# A minibinder against a clostridial 7,8-dihydroneopterin aldolase

Target sequence: MPFWEKVKEMDGRITLKGIKLYGFHGILPHERKKGQVFEIDVEVDLIWDKGIFRDTLENTVDYSQIYGAVVEVFNSKRYNLIEALACTLAERIIRDFPVKKVEVRVRKPNAPVGGQIDFAEVSAVMYGDLRDS

Starting binder, 85 residues: GLDNFMAQVAKSEDGNLVVLFDPAGRPLAVVEAPTLEEVLRKVREALRDFPEEIIEVVRDVTRRVVRTGKYNAVFNIEEVLRALR

In silico complex, binder last:
């Protein structure tokens, strides 16, 4: 690309917040038997170029496909640790989508911590290939 | 309508699970049974106040998921209904 042509790029972020899935993750017997609703956030950092102004899906990451990947991983097995679930989700998303960074947050509403809390949340962050600029 | 009502079909230790989520993502109904026949009956009972076409969509998807074993089934009820026309 000739250096005299300006290439305008935008740092972008796509967030899927509050994905709710019923599952049996956890090490406690009642978690494995009764299940619970888990909440999942996915936040990806990416770069949009001038092509984004064409207003077509080919110029971005299709967040419905991100959602599908989340559901697939979530249902593929039962995880003992929501940390492992979060890390697996992050790895899957960085592998399958052209993003610079992913953060996955997994919330469990009834974490057995010996006191009253609203939820336990774990966060996993993974970086893809970074473009030097 | 029932836009943003989601349903999920999952496998539990005790059999088959069907969850109906309200638009806020709260579990409005949770139905569990060891056999397909029983879970389909419980779905009908749990959703008795819904239009019949909605009940049948949830039951049809549940039947397909249980019979195929492909428990990757989270779906928007109204979207499935519209696809049937």
């Amino acid at each position: 690309m000739p250096f005299w042509e300006k290439v305008k790029e935008m740092d972008g972020r796509i967030t899927l917040k509050g994905i709710k899935l019923y599952g049996f993750h956890g090490i406690l017997p009642h978690e494995r038997k009764k299940g619970q609703v888990f909440e999942i956030d996915v936040e990806v950092d990416l770069i949009w170029d001038k092509g984004i102004f064409r207003d077509t899906l080919e110029n971005t990451v299709d967040y419905s496909q991100i959602y599908g990947a989340v559901v697939e991983v979530f249902n593929s097995k039962r995880y003992n640790l929501i940390e492992a679930l979060a890390c697996t989700l992050a790895e899957r998303i960085i592998r399958d989508f052209p993003v610079k960074k992913v953060e996955v947050r997994v919330r469990k509403p009834n974490a057995p911590v010996g006191g009253q809390i609203d939820f336990a949340e774990v966060s996993a962050v993974m970086y893809g290939d970074l473009r030097d600029s | 309508g029932l836009d943003n009502f989601m349903a999920q079909v999952a496998k539990s230790e005790d059999g088959n699970l069907v969850v109906l989520f309200d638009p806020a993502g709260r579990p409005l109904a949770v139905v569990e049974a060891p056999t397909l026949e029983e879970v389909l009956r419980k779905v009908r009972e749990a959703l008795r106040d819904f239009p019949e076409e909605i009940i049948e969509v949830v039951r049809d998807v549940t039947r397909r998921v249980v019979r195929t074993g492909k428990y990757n089934a989270v779906f928007n009820i109204e979207e499935v209904l519209r696809a049937l026309r």

The target was 7,8-dihydroneopterin aldolase from Clostridia, an enzyme of folate biosynthesis. The site took in its strand residues Gly18, Lys20, Leu21, Tyr22, Val37 and Glu39, the loop residue Phe24, and the helical residues Lys33, Lys34, Tyr67, Val71 and Asn75. All structures and binding effects described here were computed, and none was measured in a laboratory.

At the start, binder Gln8, Leu17, Val19, Phe21 and Val30 gathered around the target's Tyr22, with Gln8 also hydrogen bonding to its backbone. Binder Ser12 and Leu17 lay against target Phe24, and binder Phe21 and Pro27 against target Val37. Binder Val74 rested on target Val71, and binder Tyr71 made a backbone hydrogen bond to target Asn75. Each trial swapped binder residues in the current lead, initially this design, and was compared with that lead.

## Strands 2 and 4 and the early loops

Trial 1 swapped alanine 73 to glutamate, and the binder was expected to bind about as tightly. On strand 4, Ala73 had only grazed the target's Asn75, and the glutamate only grazed its Val71. The new charge found no partner at this marginal position, and the swap was not kept.

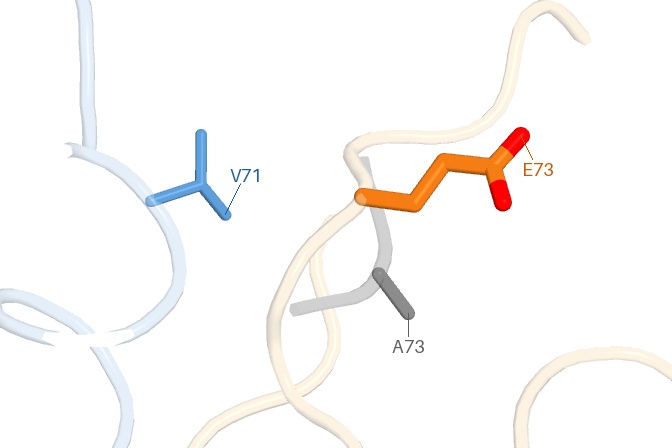
Alanine 73 to glutamate near target Val71, with the old binder laid onto the new pose; in the close-ups the old side chain is gray, the new one orange and the target's residues blue. Here and below, any dashes link polar atoms that lie close in one sampled model; the text follows the consensus of the predictions, so the two can differ.

In trial 2, with aspartate 14 to tryptophan and valine 19 to tryptophan both present, the binder's predicted hold loosened greatly. Loop residue Asp14 had made no lasting contact, while Val19 on strand 2 had sat against the target's Tyr22. The variant could not be placed reliably on the target. An indole ring may have been too bulky for the valine's space, but the swaps were not tested apart, and both were dropped.

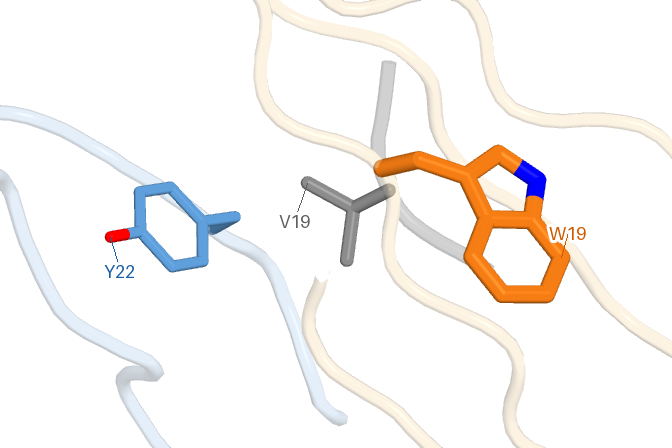
Valine 19 to tryptophan, with target Tyr22.

Trial 3 combined glutamate 13 to glycine, alanine 24 to proline and threonine 62 to valine, upon which the complex was predicted to form less readily. In the loops, Glu13 had brushed the target's Arg32 and Ala24 its Lys20, while Thr62 in helix 2 had no regular contact. No dependable pose emerged, so the contacts could not explain the loss. The starting design remained the current lead.

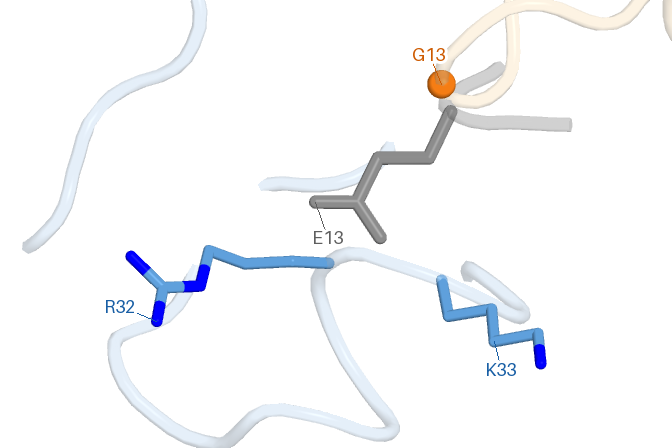
Glutamate 13 to glycine near target Arg32 and Lys33, with the variant laid onto the earlier design's pose.

## The tip of strand 1 and the face of the sheet

Trial 4 carried serine 12 to aspartate and alanine 24 to proline; the binder was now predicted to bind more readily. On strand 1, Asp12 kept the serine's contact with target Phe24 and added both packing and a salt bridge with target Lys34. Pro24 made no consistent contact. Pairing a carboxylate with the lysine was a plausible source of the gain, although the proline could have contributed by stiffening its loop.

The binder also shifted on the target. Its Met6 reached target Tyr67, its Ala10 met target Phe24, and its Glu13 formed a backbone-to-backbone hydrogen bond with target Lys33. Binder Leu17, Val19 and Phe21 gave up their packing on target Phe24, Tyr22 and Val37, respectively. This design became the current lead.

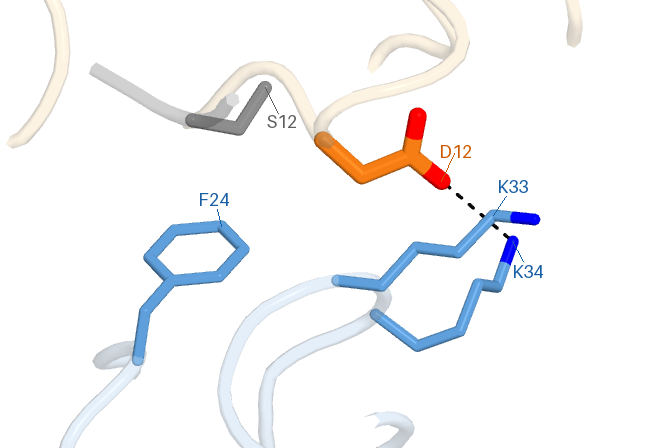
Serine 12 to aspartate, with target Phe24, Lys33 and Lys34.

Trial 5 swapped valine 30 to methionine, which was detrimental to predicted binding. In the shifted pose, Val30 on strand 3 had only skimmed the target's Tyr22 and Val37. The methionine packed against Tyr22, as did binder Ala10, but binder Leu20 lost its place on that ring. The longer side chain may have displaced a more useful contact than it supplied, and the valine stayed.

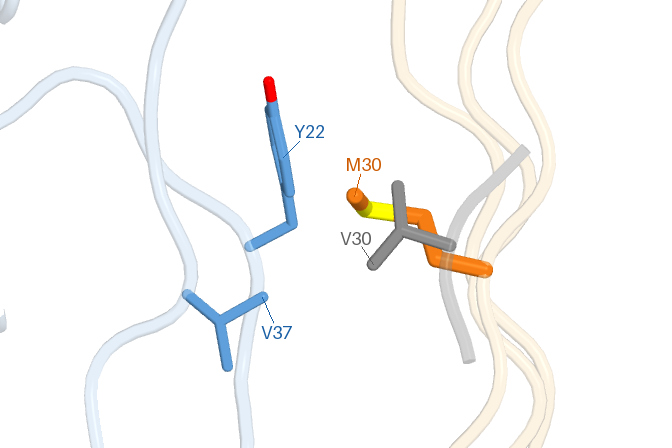
Valine 30 to methionine, with target Tyr22 and Val37.

With asparagine 72 to valine in trial 6, the binder was expected to bind less tightly. This strand 4 position kept its backbone hydrogen bond to the target's Asn75, and the valine added packing against the same residue. The contacts therefore did not account for the loss, though a nonpolar side chain may have been a poor neighbor for an amide. Asn72 was retained.

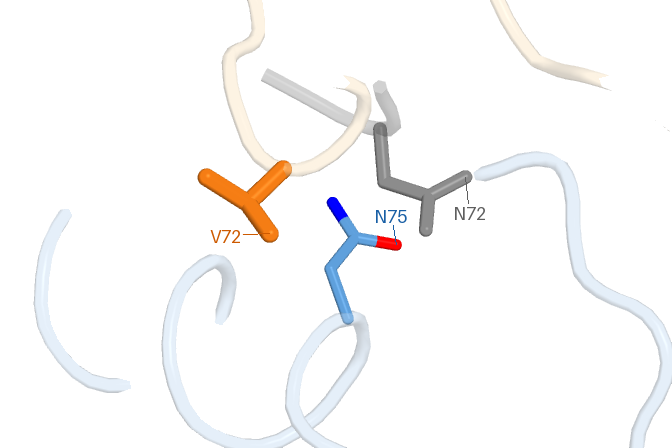
Asparagine 72 to valine beside target Asn75, with the old binder laid onto the new pose.

Trial 7 paired leucine 20 to alanine with glutamate 32 to aspartate, and the predicted hold loosened sharply. Leu20 on strand 2 had packed against the target's Tyr22 and Val37, whereas alanine scarcely reached Tyr22. Glu32 on strand 3 had formed a salt bridge with target Lys34, which aspartate, one carbon shorter, did not maintain. Both swaps seemed to sacrifice reach, though their shares of the loss were unknown. Neither was kept.

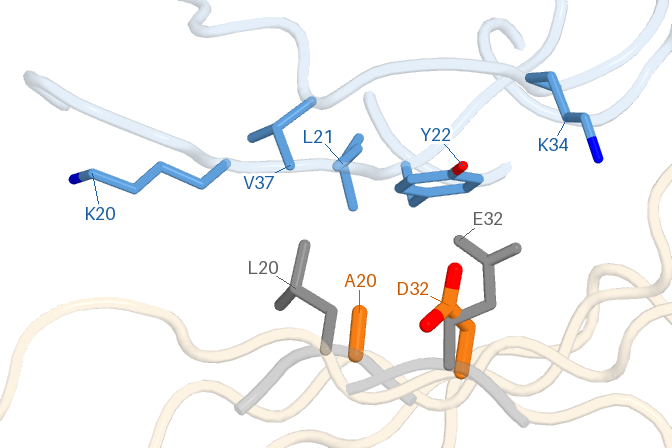
Leucine 20 to alanine and glutamate 32 to aspartate, with target Lys20, Leu21, Tyr22, Lys34 and Val37.

Upon swapping glutamate 13 to glycine alone in trial 8, the complex was predicted to form more readily. The loop lost its packing on the target's Lys33 but kept the backbone-to-backbone hydrogen bond with it. Glycine tolerates backbone angles that strain other residues, so it may have let the loop make that bond more comfortably. This became the current lead. The same swap had been part of the loss in trial 3, but there it came with the Thr62 swap and without Asp12.

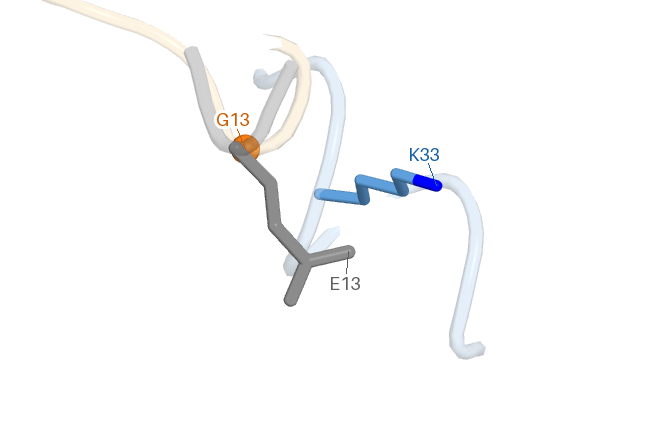
Glutamate 13 to glycine, with target Lys33.

## Around the target's Tyr22

Trial 9 carried valine 18 to isoleucine; the binder was predicted to bind about as before. Both side chains packed from strand 2 against the target's Tyr22. Both are also nonpolar and branched at the beta carbon, which suits a strand, and the extra carbon apparently added little. The current lead was unchanged.

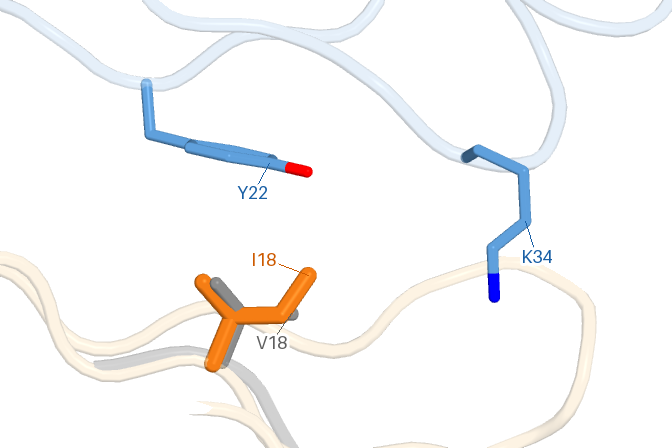
Valine 18 to isoleucine, with target Tyr22 and Lys34.

Trial 10 combined glutamine 8 to tryptophan, lysine 11 to methionine and aspartate 12 to tryptophan, a set that was strongly detrimental to predicted binding. All three lay on strand 1. Gln8 had packed on the target's Tyr22 and hydrogen bonded to its backbone, Lys11 had just touched target Phe24, and Asp12 had held the salt bridge to target Lys34. The variant had no trustworthy pose. Replacing specific polar partners with bulky rings was a likely cause, though no swap was isolated, and all were discarded.

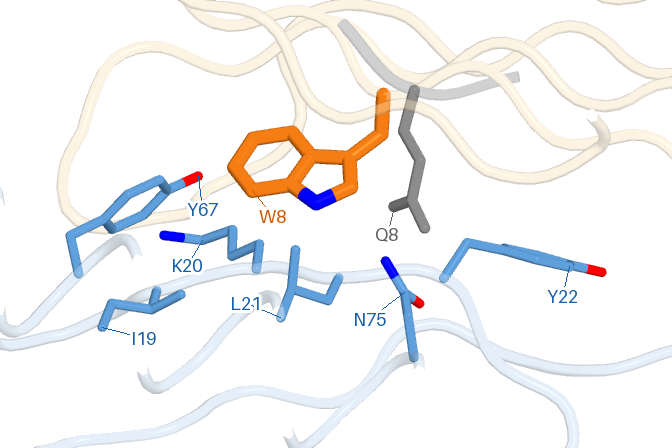
Glutamine 8 to tryptophan near target Lys20, Leu21, Tyr22, Tyr67 and Asn75, with the variant laid onto the earlier design's pose.

With asparagine 16 to methionine and valine 30 to phenylalanine in trial 11, the binder was expected to bind far less tightly. Asn16 on strand 2 had made only glancing contact with the target's Lys34, as had Val30 with its Val37. Again the binder could not be positioned with confidence. Crowding at position 30 would fit the loss in trial 5, but Met16 might also have been responsible. Neither swap went forward.

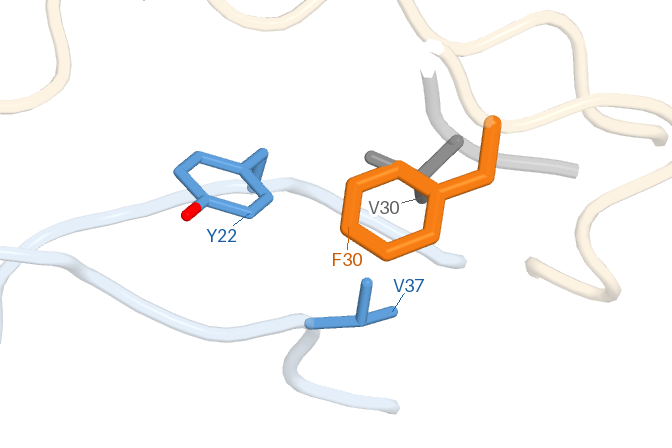
Valine 30 to phenylalanine near target Tyr22 and Val37, with the variant laid onto the earlier design's pose.

## The loop facing the target's Lys20 and Val37

In trial 12, with leucine 2 to proline, valine 18 to isoleucine and leucine 28 to tyrosine all present, the predicted hold tightened. Position 2 stayed clear of the target, and Ile18 lay on target Tyr22 as the valine had. Tyr28, like the leucine, packed against target Lys20 and Val37. Binder Leu20 left target Tyr22 and Val37 and gained target Leu21.

Since the isoleucine alone had been neutral, the tyrosine was an appealing explanation: its broad ring could cover a valine and the hydrocarbon stem of a lysine. It was never isolated, however, and Pro2 may have mattered too. All three swaps entered the current lead.

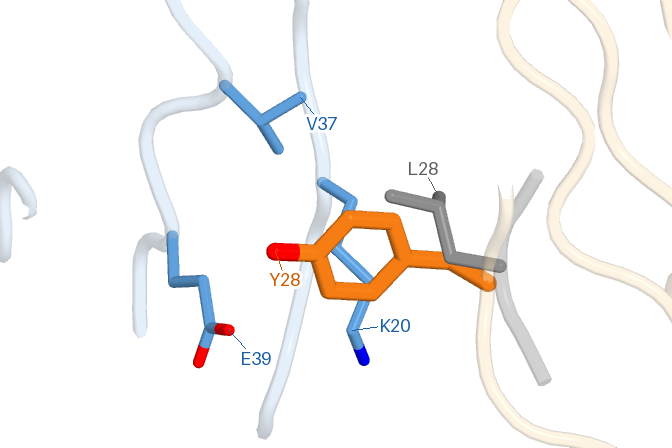
Leucine 28 to tyrosine, with target Lys20, Val37 and Glu39.

Upon isoleucine 18 to leucine and tyrosine 28 to histidine in trial 13, the complex was predicted to form less readily. Both positions kept their partners, and binder Val30 gained packing on the target's Tyr22, so the contacts alone gave no explanation. The smaller, more polar histidine may have covered target Lys20 and Val37 less well, or leucine may have suited the strand less than a beta-branched residue. Ile18 and Tyr28 stayed.

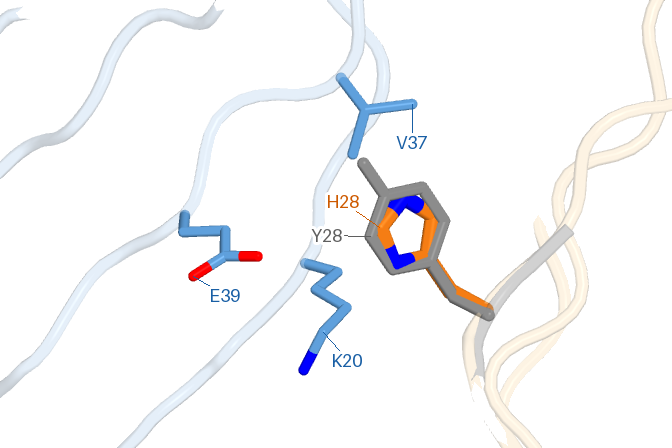
Tyrosine 28 to histidine, with target Lys20, Val37 and Glu39.

## The periphery and strands 1 and 2

Trial 14 carried aspartate 3 to serine and lysine 11 to glutamine; the binder was predicted to bind much as before. Position 3, in a loop, had no persistent contact in either form, and position 11 still only brushed the target's Phe24. Neither charge appeared important to the interface, and the swaps were not adopted.

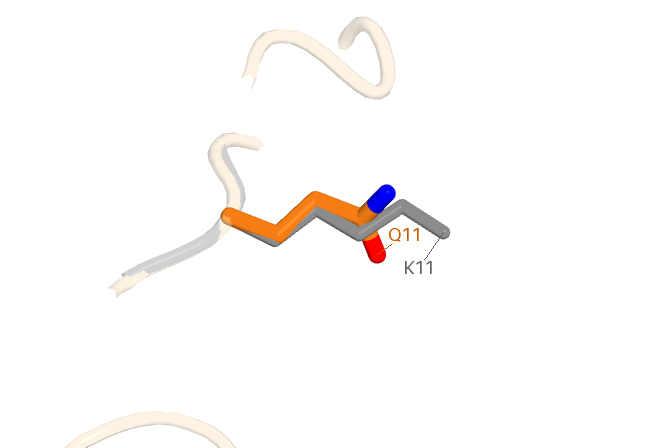
Lysine 11 to glutamine, with no target residue close enough to be drawn.

Trial 15 combined glutamate 45 to arginine, tyrosine 71 to phenylalanine and alanine 73 to proline, which together were neutral for predicted binding. These positions, in helix 1, a loop and strand 4, made no stable contact with the target before or after. That probably explained why even a charge reversal and a strand proline were tolerated. The current lead stood.

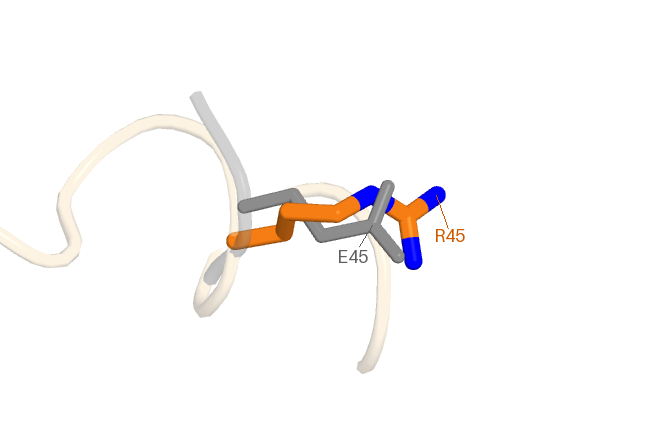
Glutamate 45 to arginine, with no target residue near enough to be drawn.

With lysine 11 to glutamine, asparagine 16 to aspartate and tyrosine 71 to phenylalanine in trial 16, the binder was expected to bind about as tightly. Contacts at positions 11 and 71 were unchanged, while Asp16 turned a faint contact with the target's Lys34 into a salt bridge. That lysine was already served by binder Asp12 and Glu32, so another carboxylate may have had little to offer. The swaps were left out.

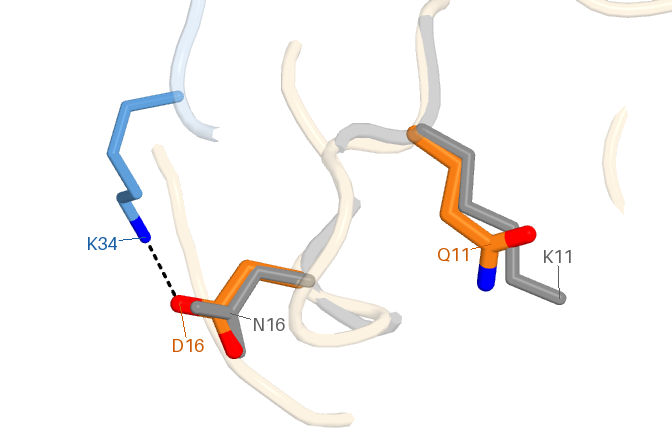
Asparagine 16 to aspartate and lysine 11 to glutamine, with target Lys34.

Trial 17 brought together glutamine 8 to methionine, leucine 20 to valine and aspartate 22 to serine, and the predicted hold loosened greatly. Met8 still packed on the target's Leu21 and Tyr22 but lost the glutamine's hydrogen bond to the Tyr22 backbone. Val20 lay on target Tyr22 instead of target Lys20 and Leu21. On strand 2, Ser22 hardly reached target Lys20, against which the aspartate had packed. Binder Val74 gained contact with target Tyr67, evidently too little to compensate. Any of the three swaps could have driven the loss, and none was kept.

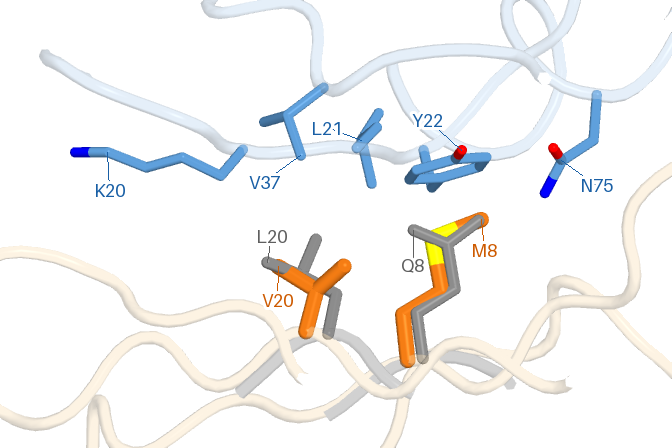
Glutamine 8 to methionine and leucine 20 to valine, with target Lys20, Leu21, Tyr22, Val37 and Asn75.

## The whole interface

The best design came from trial 12. It differed from the start at Pro2, Asp12, Gly13, Ile18, Pro24 and Tyr28, and was predicted to bind far better, with a confidently modelled interface.

Final binder: GPDNFMAQVAKDGDGNLIVLFDPPGRPYAVVEAPTLEEVLRKVREALRDFPEEIIEVVRDVTRRVVRTGKYNAVFNIEEVLRALR

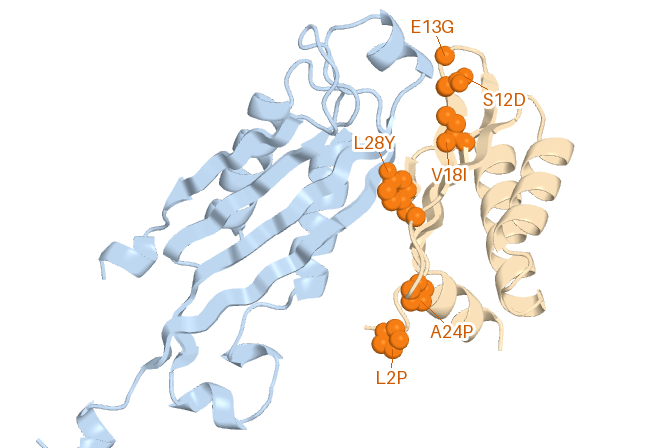
The whole final complex, with the target pale blue, the binder pale orange and the side chains that differ from the start as orange spheres.

At the target's Lys33 and Lys34, the predictions favored acidic binder residues around a flexible turn. Asp12 and Glu32 paired with Lys34, Asp14 paired with both lysines, and Gly13 bonded to the Lys33 backbone. A further acid at position 16 brought no evident benefit.

Along the target's strands, they favored a hydrogen-bonding glutamine at binder position 8 and valine or isoleucine at 18, both against Tyr22. Binder Leu20 covered target Lys20 and Leu21, binder Asp22 lay against Lys20, and binder Tyr28 spanned Lys20 and Val37. On the helical side, the nonpolar Met6 and Val74 of the binder met target Tyr67 and Val71, while binder Asn72 held target Asn75 through a backbone hydrogen bond.

The predictions argued against methionine at binder position 30 and valine at 72, although each added packing. Less directly, because the swaps came in groups, they argued against large rings at 8, 12, 19 and 30 and shorter side chains at 20, 22 and 32. Overall, they favored well-placed charges, preserved hydrogen bonds to backbone atoms and nonpolar side chains sized to the available space.